The target was a DUF4303 domain-containing protein from Actinomycetes.

Target sequence: MTLEHHPASYGRVRAAIREAARAAWTDLRREHPESFYYFGLWTTPLAHRPAPTAISLEGQARVVTHYRAQGMPVTAEELRWAENDSPFDLFGDEGFAEVERLFDAFGNPYDRPRAVNEALFETITGALADLDAEGFFGTGVERDAVVVNVTMPGHDEADDLLASARALNPASALTRYEADWSA

Starting minibinder sequence: METRFERLLKRLIFRANKIINDPNADPEDVRVAYKKIDEILNVLETSDDEEAKKELRKNKRALKEMLK

Folding the sequences together gives this model.
């Protein structure tokens, strides 16, 4: 199936991401009732199919302990927002199969027009905004304890990362995140 | 000075090597490590860090064999 560069096609992609992320993180919370403070989707500048990730207080504490026991000297601060080190990085990625098929229907990321990649990237951000609008990440004080973002590991300049975070989170949720990425 | 991403790559390679050298590695851990490295290599496509790319490709091949 080939999807056209068209608003309806991107609406389908956005909905598929939203539902895959909802299922993944619903299962995550049920199977691991921990103190999650970060939920993210990571991708590339060419908008490869996004990968789900999440970080909990308990999970990162275990990761720090594990690295140190194996002789790698890390600190809790270093790993605070290190989504790719989280034990929950890629949790539920099998549920992104439909998202992957839809992304593939626009063609190879390296061959797609820039405008298509930009539009696909926006579906990722939009899907997270949709979940937030539903109260998926909590409301009030609970929401302030959670950061949501879209990232591109290795390609994130601090200004772009923070701009994405500001678009997806209330300012009250970002105090630590901004301090850590502005340093 | 080493960047956050360079440190991430070192940790990723470190973890991958631990899985590759573990005869009792959980198949799900193997699958996750393979997938993560595969996706990080897309991130590194334009990087000039040829040593990191070489090591990650080596780890990717080893993890793929473990999944068969």

All structures and binding effects described here were predicted by computation, and none was measured.

## Candidate 1: N42S

N42S ranked worse than the parent, which was the starting design. N42, on the binder's second helix, had rested against target H48, whereas the smaller serine only grazed target H48 and Y110. Binder V43 picked up a contact with target T44, but binder R15 lost its salt bridge to target D85. Serine was probably too short to take over the packing of asparagine.

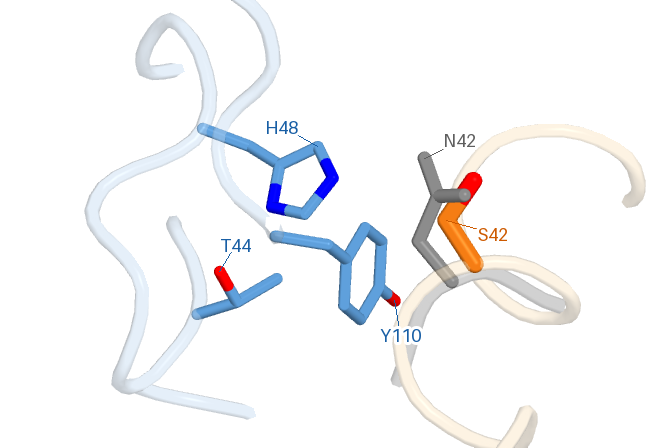
The N42S replacement beside target T44, H48 and Y110, with the old side chain in gray, the new one in orange and target residues in blue. In every panel, a dashed line is a polar contact in that particular model; the text follows the consensus of the predictions, so the two can differ.

## Candidate 2: E45I

With E45I, predicted binding was essentially unchanged, and the parent was retained. On the second helix, E45 had both hydrogen-bonded to target Y110 and lain against it. Isoleucine preserved only the nonpolar contact. Binder E39 also lost its salt bridge to target R49, and binder I40 its contact with target W42. The hydrogen bond to Y110 therefore seemed dispensable, at least with the packing intact.

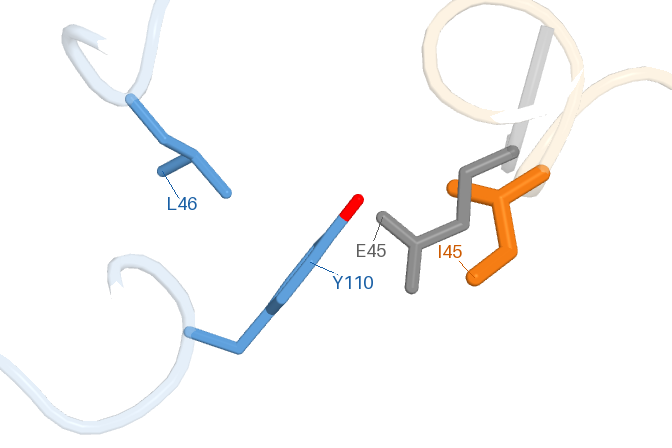
The E45I replacement with target L46 and Y110.

## Candidate 3: R11I

Predicted affinity fell sharply with R11I. From the binder's first helix, R11 had packed against target Y67, M72, L79 and D85 while forming salt bridges to E78 and D85. With isoleucine, the binder could not be placed reliably on the target. Arginine offers a long aliphatic stem and a charged tip, and a shorter, branched hydrocarbon presumably supplied neither the reach nor the charge.

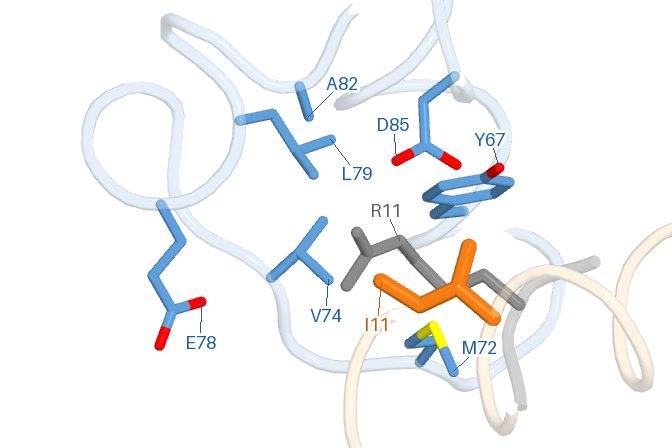
The R11I replacement among target Y67, M72, V74, E78, L79, A82 and D85.

## Candidate 4: R11N

R11N was far inferior to the parent by the score, and its binding geometry was uncertain. Asparagine can donate hydrogen bonds, but it is neutral and much shorter than arginine. It was unlikely to span target E78 and D85 or cover the nearby nonpolar side chains. Polarity alone did not appear to be enough here.

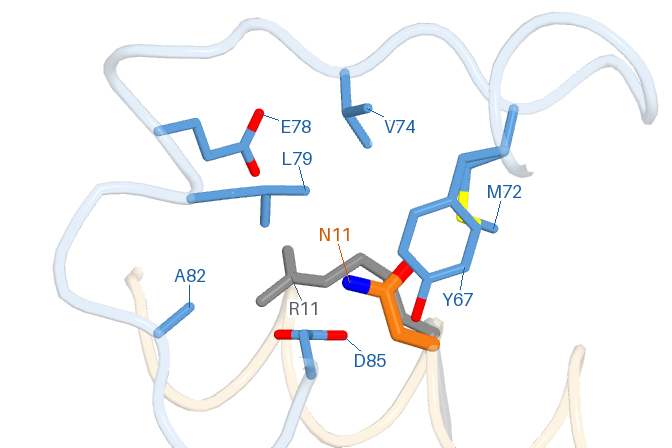
The R11N variant overlaid on the parent's pose, with target Y67, M72, V74, E78, L79, A82 and D85.

## Candidate 5: F5L

F5L ranked about level with the parent and was not adopted. F5, early in the first helix, had lain across target loop residues P153 and G154, while leucine reached only G154. Binder V43 gained contacts with target T44 and G154. The binder's L8, E39 and I40 lost their respective contacts with target N84, R49 and W42. These shifts may have balanced out, and an aromatic ring did not seem essential.

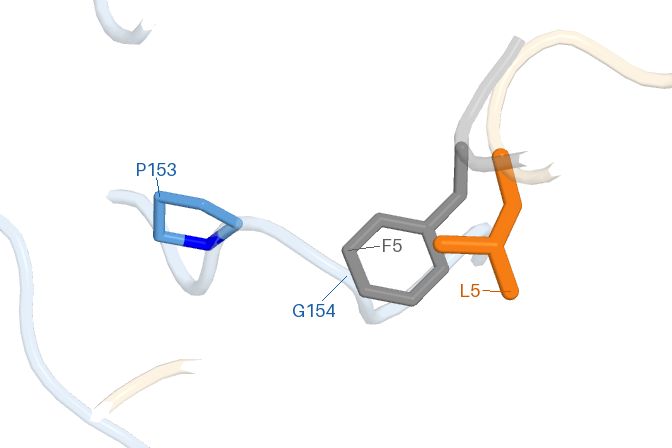
The F5L replacement next to target P153 and G154.

## Candidate 6: R15Y

R15Y greatly reduced predicted binding. One helical turn beyond R11, binder R15 had packed against target Y67, hydrogen-bonded to Y67 and the backbone of N84, and formed a salt bridge with D85. Tyrosine made none of these contacts and leaned on target H66 instead. The salt bridge from binder K36 to target D89 also disappeared. A rigid, neutral ring apparently could not stand in for a guanidinium group serving several partners at once.

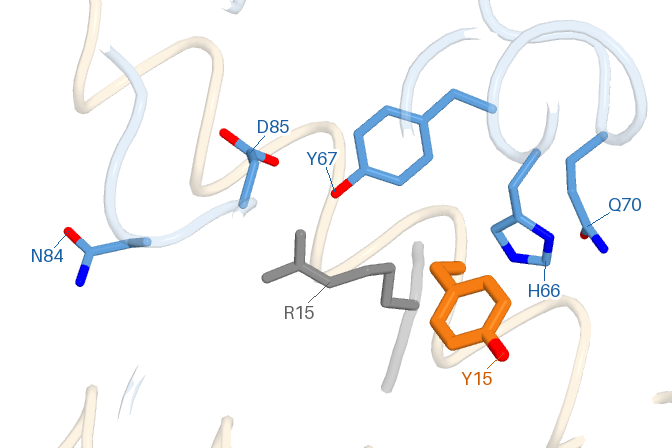
The R15Y replacement with target H66, Y67, Q70, N84 and D85.

## Candidate 7: R11A

R11A ranked far worse, and no dependable bound arrangement emerged. Alanine suits a helix well, but its methyl group could neither pair with target E78 and D85 nor fill the space beside Y67, M72 and L79. Because so small a residue was unlikely to clash, the result pointed to the loss of arginine's own interactions.

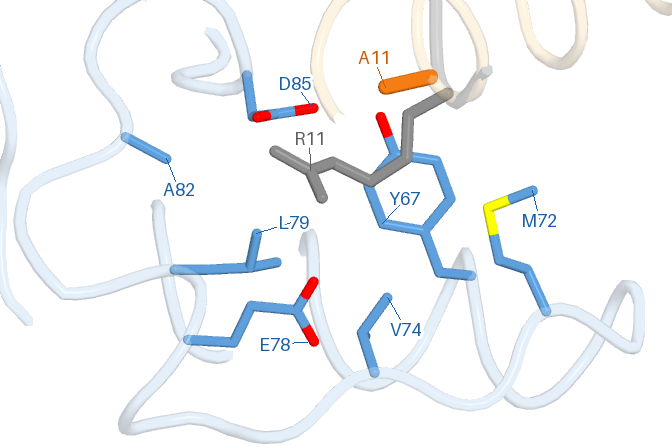
The R11A variant superimposed on the parent's pose, near target Y67, M72, V74, E78, L79, A82 and D85.

## Candidate 8: K36F

With K36F, predicted affinity dropped steeply. K36, on the second helix, had hydrogen-bonded to the backbone of target N84, formed a salt bridge with D89 and packed against D89 and L90. The phenylalanine variant gave no trustworthy model of the complex. Its bulky ring had no hydrogen-bond donor, which probably suited it poorly to a site lined by backbone and carboxylate oxygens.

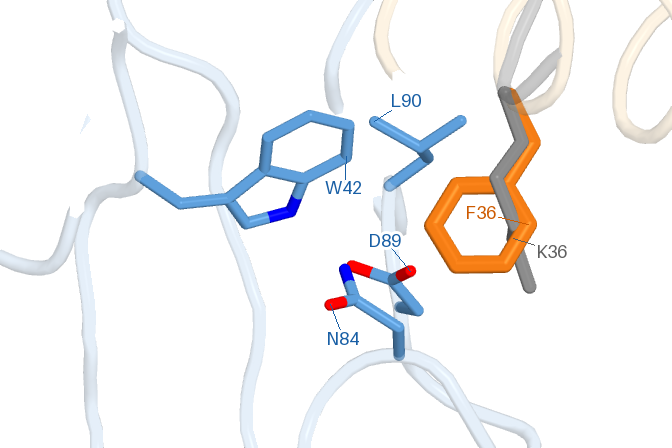
The K36F variant laid over the parent's pose, with target W42, N84, D89 and L90.

## Candidate 9: R31Y

R31Y left predicted binding about where it had been, so the parent stood. R31, on the second helix, had only brushed target E94, and tyrosine made no consistent contact with the target. Exchanging a positive charge for an aromatic ring seemed to matter little at this fringe of the interface.

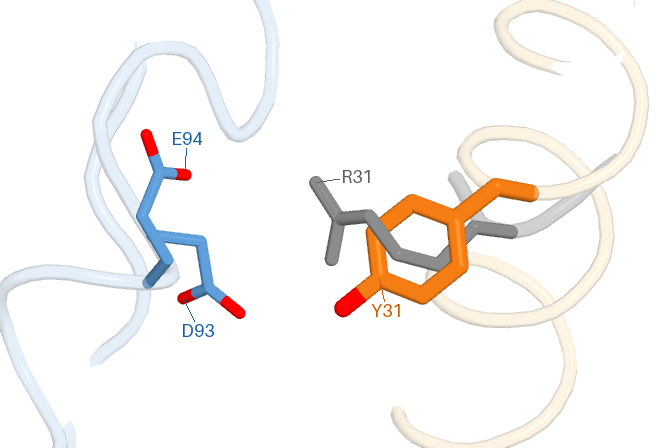
The R31Y replacement near target D93 and E94.

## Candidate 10: E50P

E50P was much inferior by the score, and the binder's placement became unreliable. E50, in the third helix, had made no persistent contact with the target, so lost contacts did not explain the result. Proline restricts the backbone and lacks an amide hydrogen, and it may have disturbed the fold supporting the binding helices.

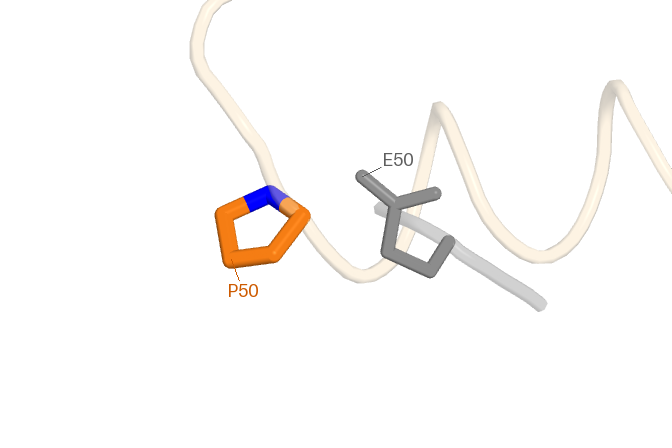
The E50P variant overlaid on the parent's pose, with no target residue close enough to be drawn.

## Candidate 11: N42E

Predicted binding was reduced by N42E. Like serine, glutamate gave up the packing against target H48 and made only glancing contact with H48 and Y110. Binder V43 again met target T44, while binder R15 lost its hydrogen bond to the backbone of target N84. Since a smaller neutral residue and a longer acidic one both fared worse, asparagine's particular fit against H48 seemed to matter.

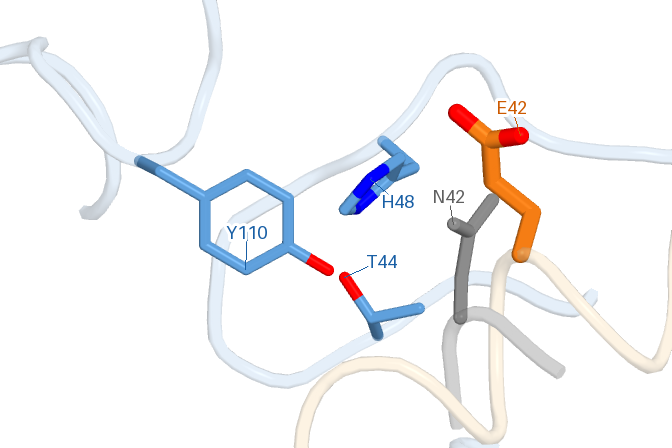
The N42E replacement beside target T44, H48 and Y110.

## Candidate 12: E39L

Predicted affinity rose with E39L, and this candidate became the parent. E39, on the second helix, had rested on target W42 and formed a salt bridge with R49. Leucine kept the tryptophan contact and gave up the ion pair. A hydrocarbon side chain probably suited the indole ring better, and it avoided the cost of partly stripping water from a carboxylate. Candidates 2 and 5 had also lost that salt bridge without a net penalty, which suggested it contributed little.

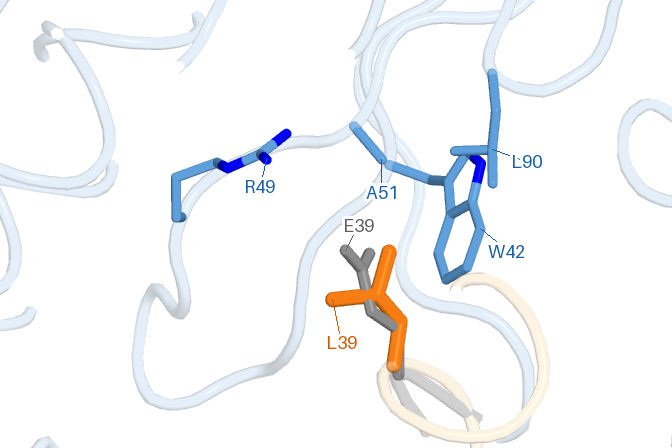
The E39L replacement with target W42, R49, A51 and L90.

## Candidate 13: K36Q

K36Q ranked better than the E39L parent, and the design carrying E39L+K36Q took its place. Glutamine preserved lysine's hydrogen bond to the backbone of target N84 and its packing on L90. It exchanged the salt bridge to D89 for a hydrogen bond and no longer packed against D89 or W42, which lysine had done in this parent. Binder K35 gained a salt bridge to target D93, while binder R15 stopped packing against target Y67.

Taken with K36F, this suggested that position 36 needed a flexible hydrogen-bond donor more than a positive charge. The neighboring K35 salt bridge may have contributed to the gain.

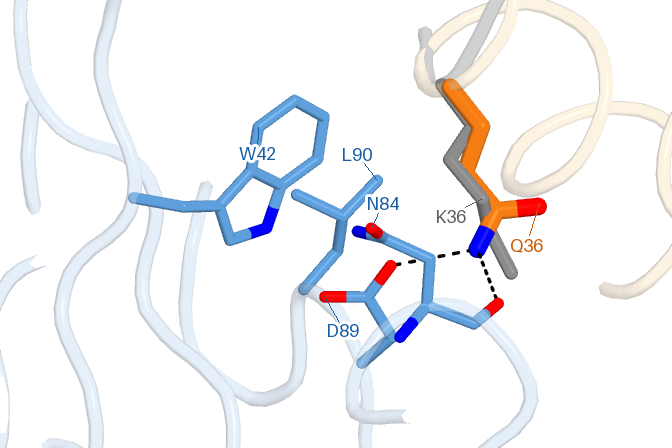
The K36Q replacement among target W42, N84, D89 and L90.

## Candidate 14: R15L

R15L lowered predicted affinity relative to the E39L+K36Q parent. Leucine packed against target Y67 and M72, but forfeited arginine's hydrogen bonds to Y67 and the N84 backbone, along with the D85 salt bridge. Binder R11 also lost its packing on target L79 and D85, and binder F14 its contact with target Y67. As with tyrosine, nonpolar contact apparently could not repay the loss of this polar network.

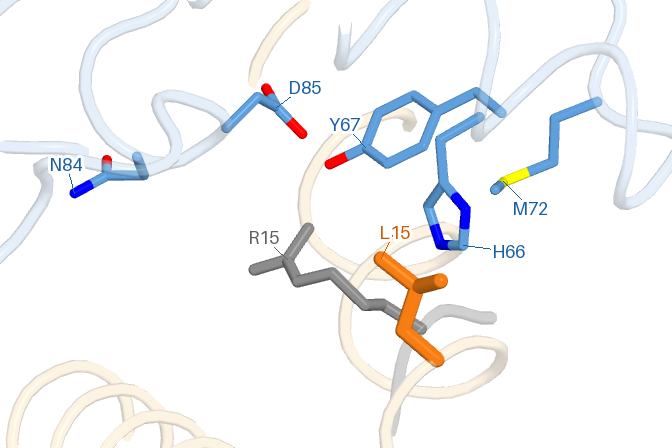
The R15L replacement with target H66, Y67, M72, N84 and D85.

## Candidate 15: R11Y

R11Y ranked below the parent. Tyrosine maintained arginine's packing against target Y67, L79 and D85 and added M72 and V74, but the salt bridges to E78 and D85 were gone. Binder R7 lost its own salt bridge to target E78, and binder F14 lost contact with target Y67. The large ring seemed to fill the site well enough to hold a defined pose, unlike the shorter replacements, yet broader packing evidently did not compensate for the missing charge.

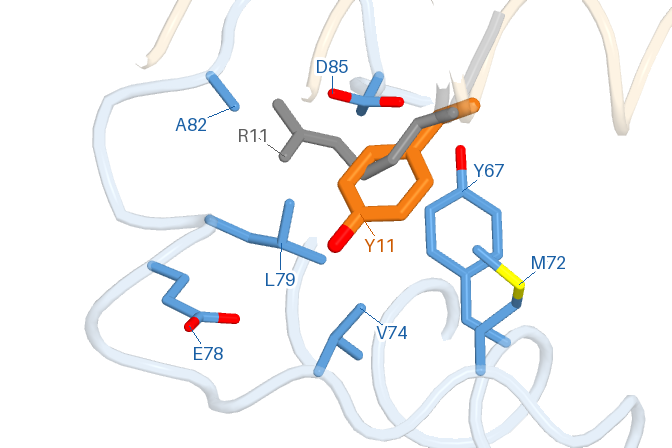
The R11Y replacement among target Y67, M72, V74, E78, L79, A82 and D85.

## Candidate 16: R11A

On the E39L+K36Q parent, R11A again caused a large fall in predicted affinity. R11 had still been bridging target E78 and D85 and packing against Y67, L79 and D85. With alanine, the complex could not be modelled with confidence. The two gains on the second helix were evidently unable to make up for this arginine.

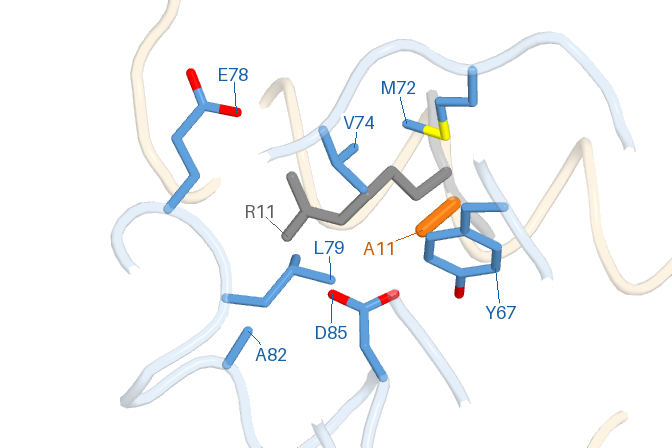
The R11A replacement with target Y67, M72, V74, E78, L79, A82 and D85.

## The best design and what the target favored

The best design carried E39L+K36Q. It ranked far better than the starting design, and its interface was predicted with confidence.

Final sequence: METRFERLLKRLIFRANKIINDPNADPEDVRVAYKQIDLILNVLETSDDEEAKKELRKNKRALKEMLK

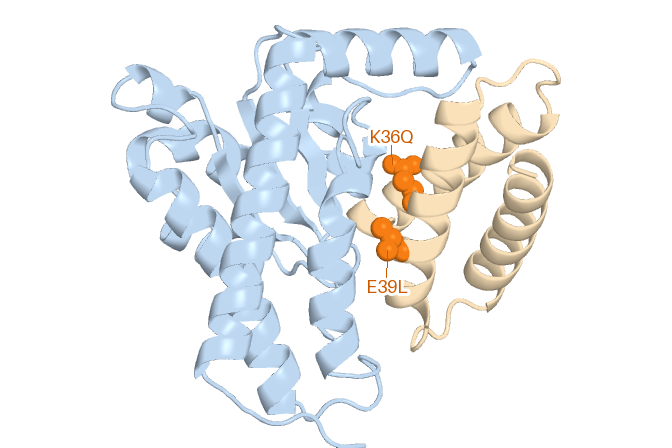
The whole final complex, with the target in pale blue, the binder in pale orange and the side chains that differ from the start as orange spheres.

On the binder's first helix, the predictions favored arginine at both 11 and 15. R11 combined packing on target Y67 and L79 with salt bridges to E78 and D85, while R15 linked Y67, D85 and the N84 backbone. On the second helix, they favored a neutral hydrogen-bond donor, glutamine, at 36 facing target N84 and D89. They also favored nonpolar leucine at 39 against target W42 and asparagine at 42 against target H48.

Binder positions 5, 31 and 45 each tolerated the one replacement tried. Other contacts in the final model were never tested directly, including binder R4 with target D180 and W181, binder F14 and K18 with target Q70, and binder I40 with target W42 and P153.

The predictions argued against uncharged residues at binder positions 11 and 15, especially short ones at 11. They also disfavored phenylalanine at 36, serine or glutamate at 42, and proline at 50, even though that position lay away from the target.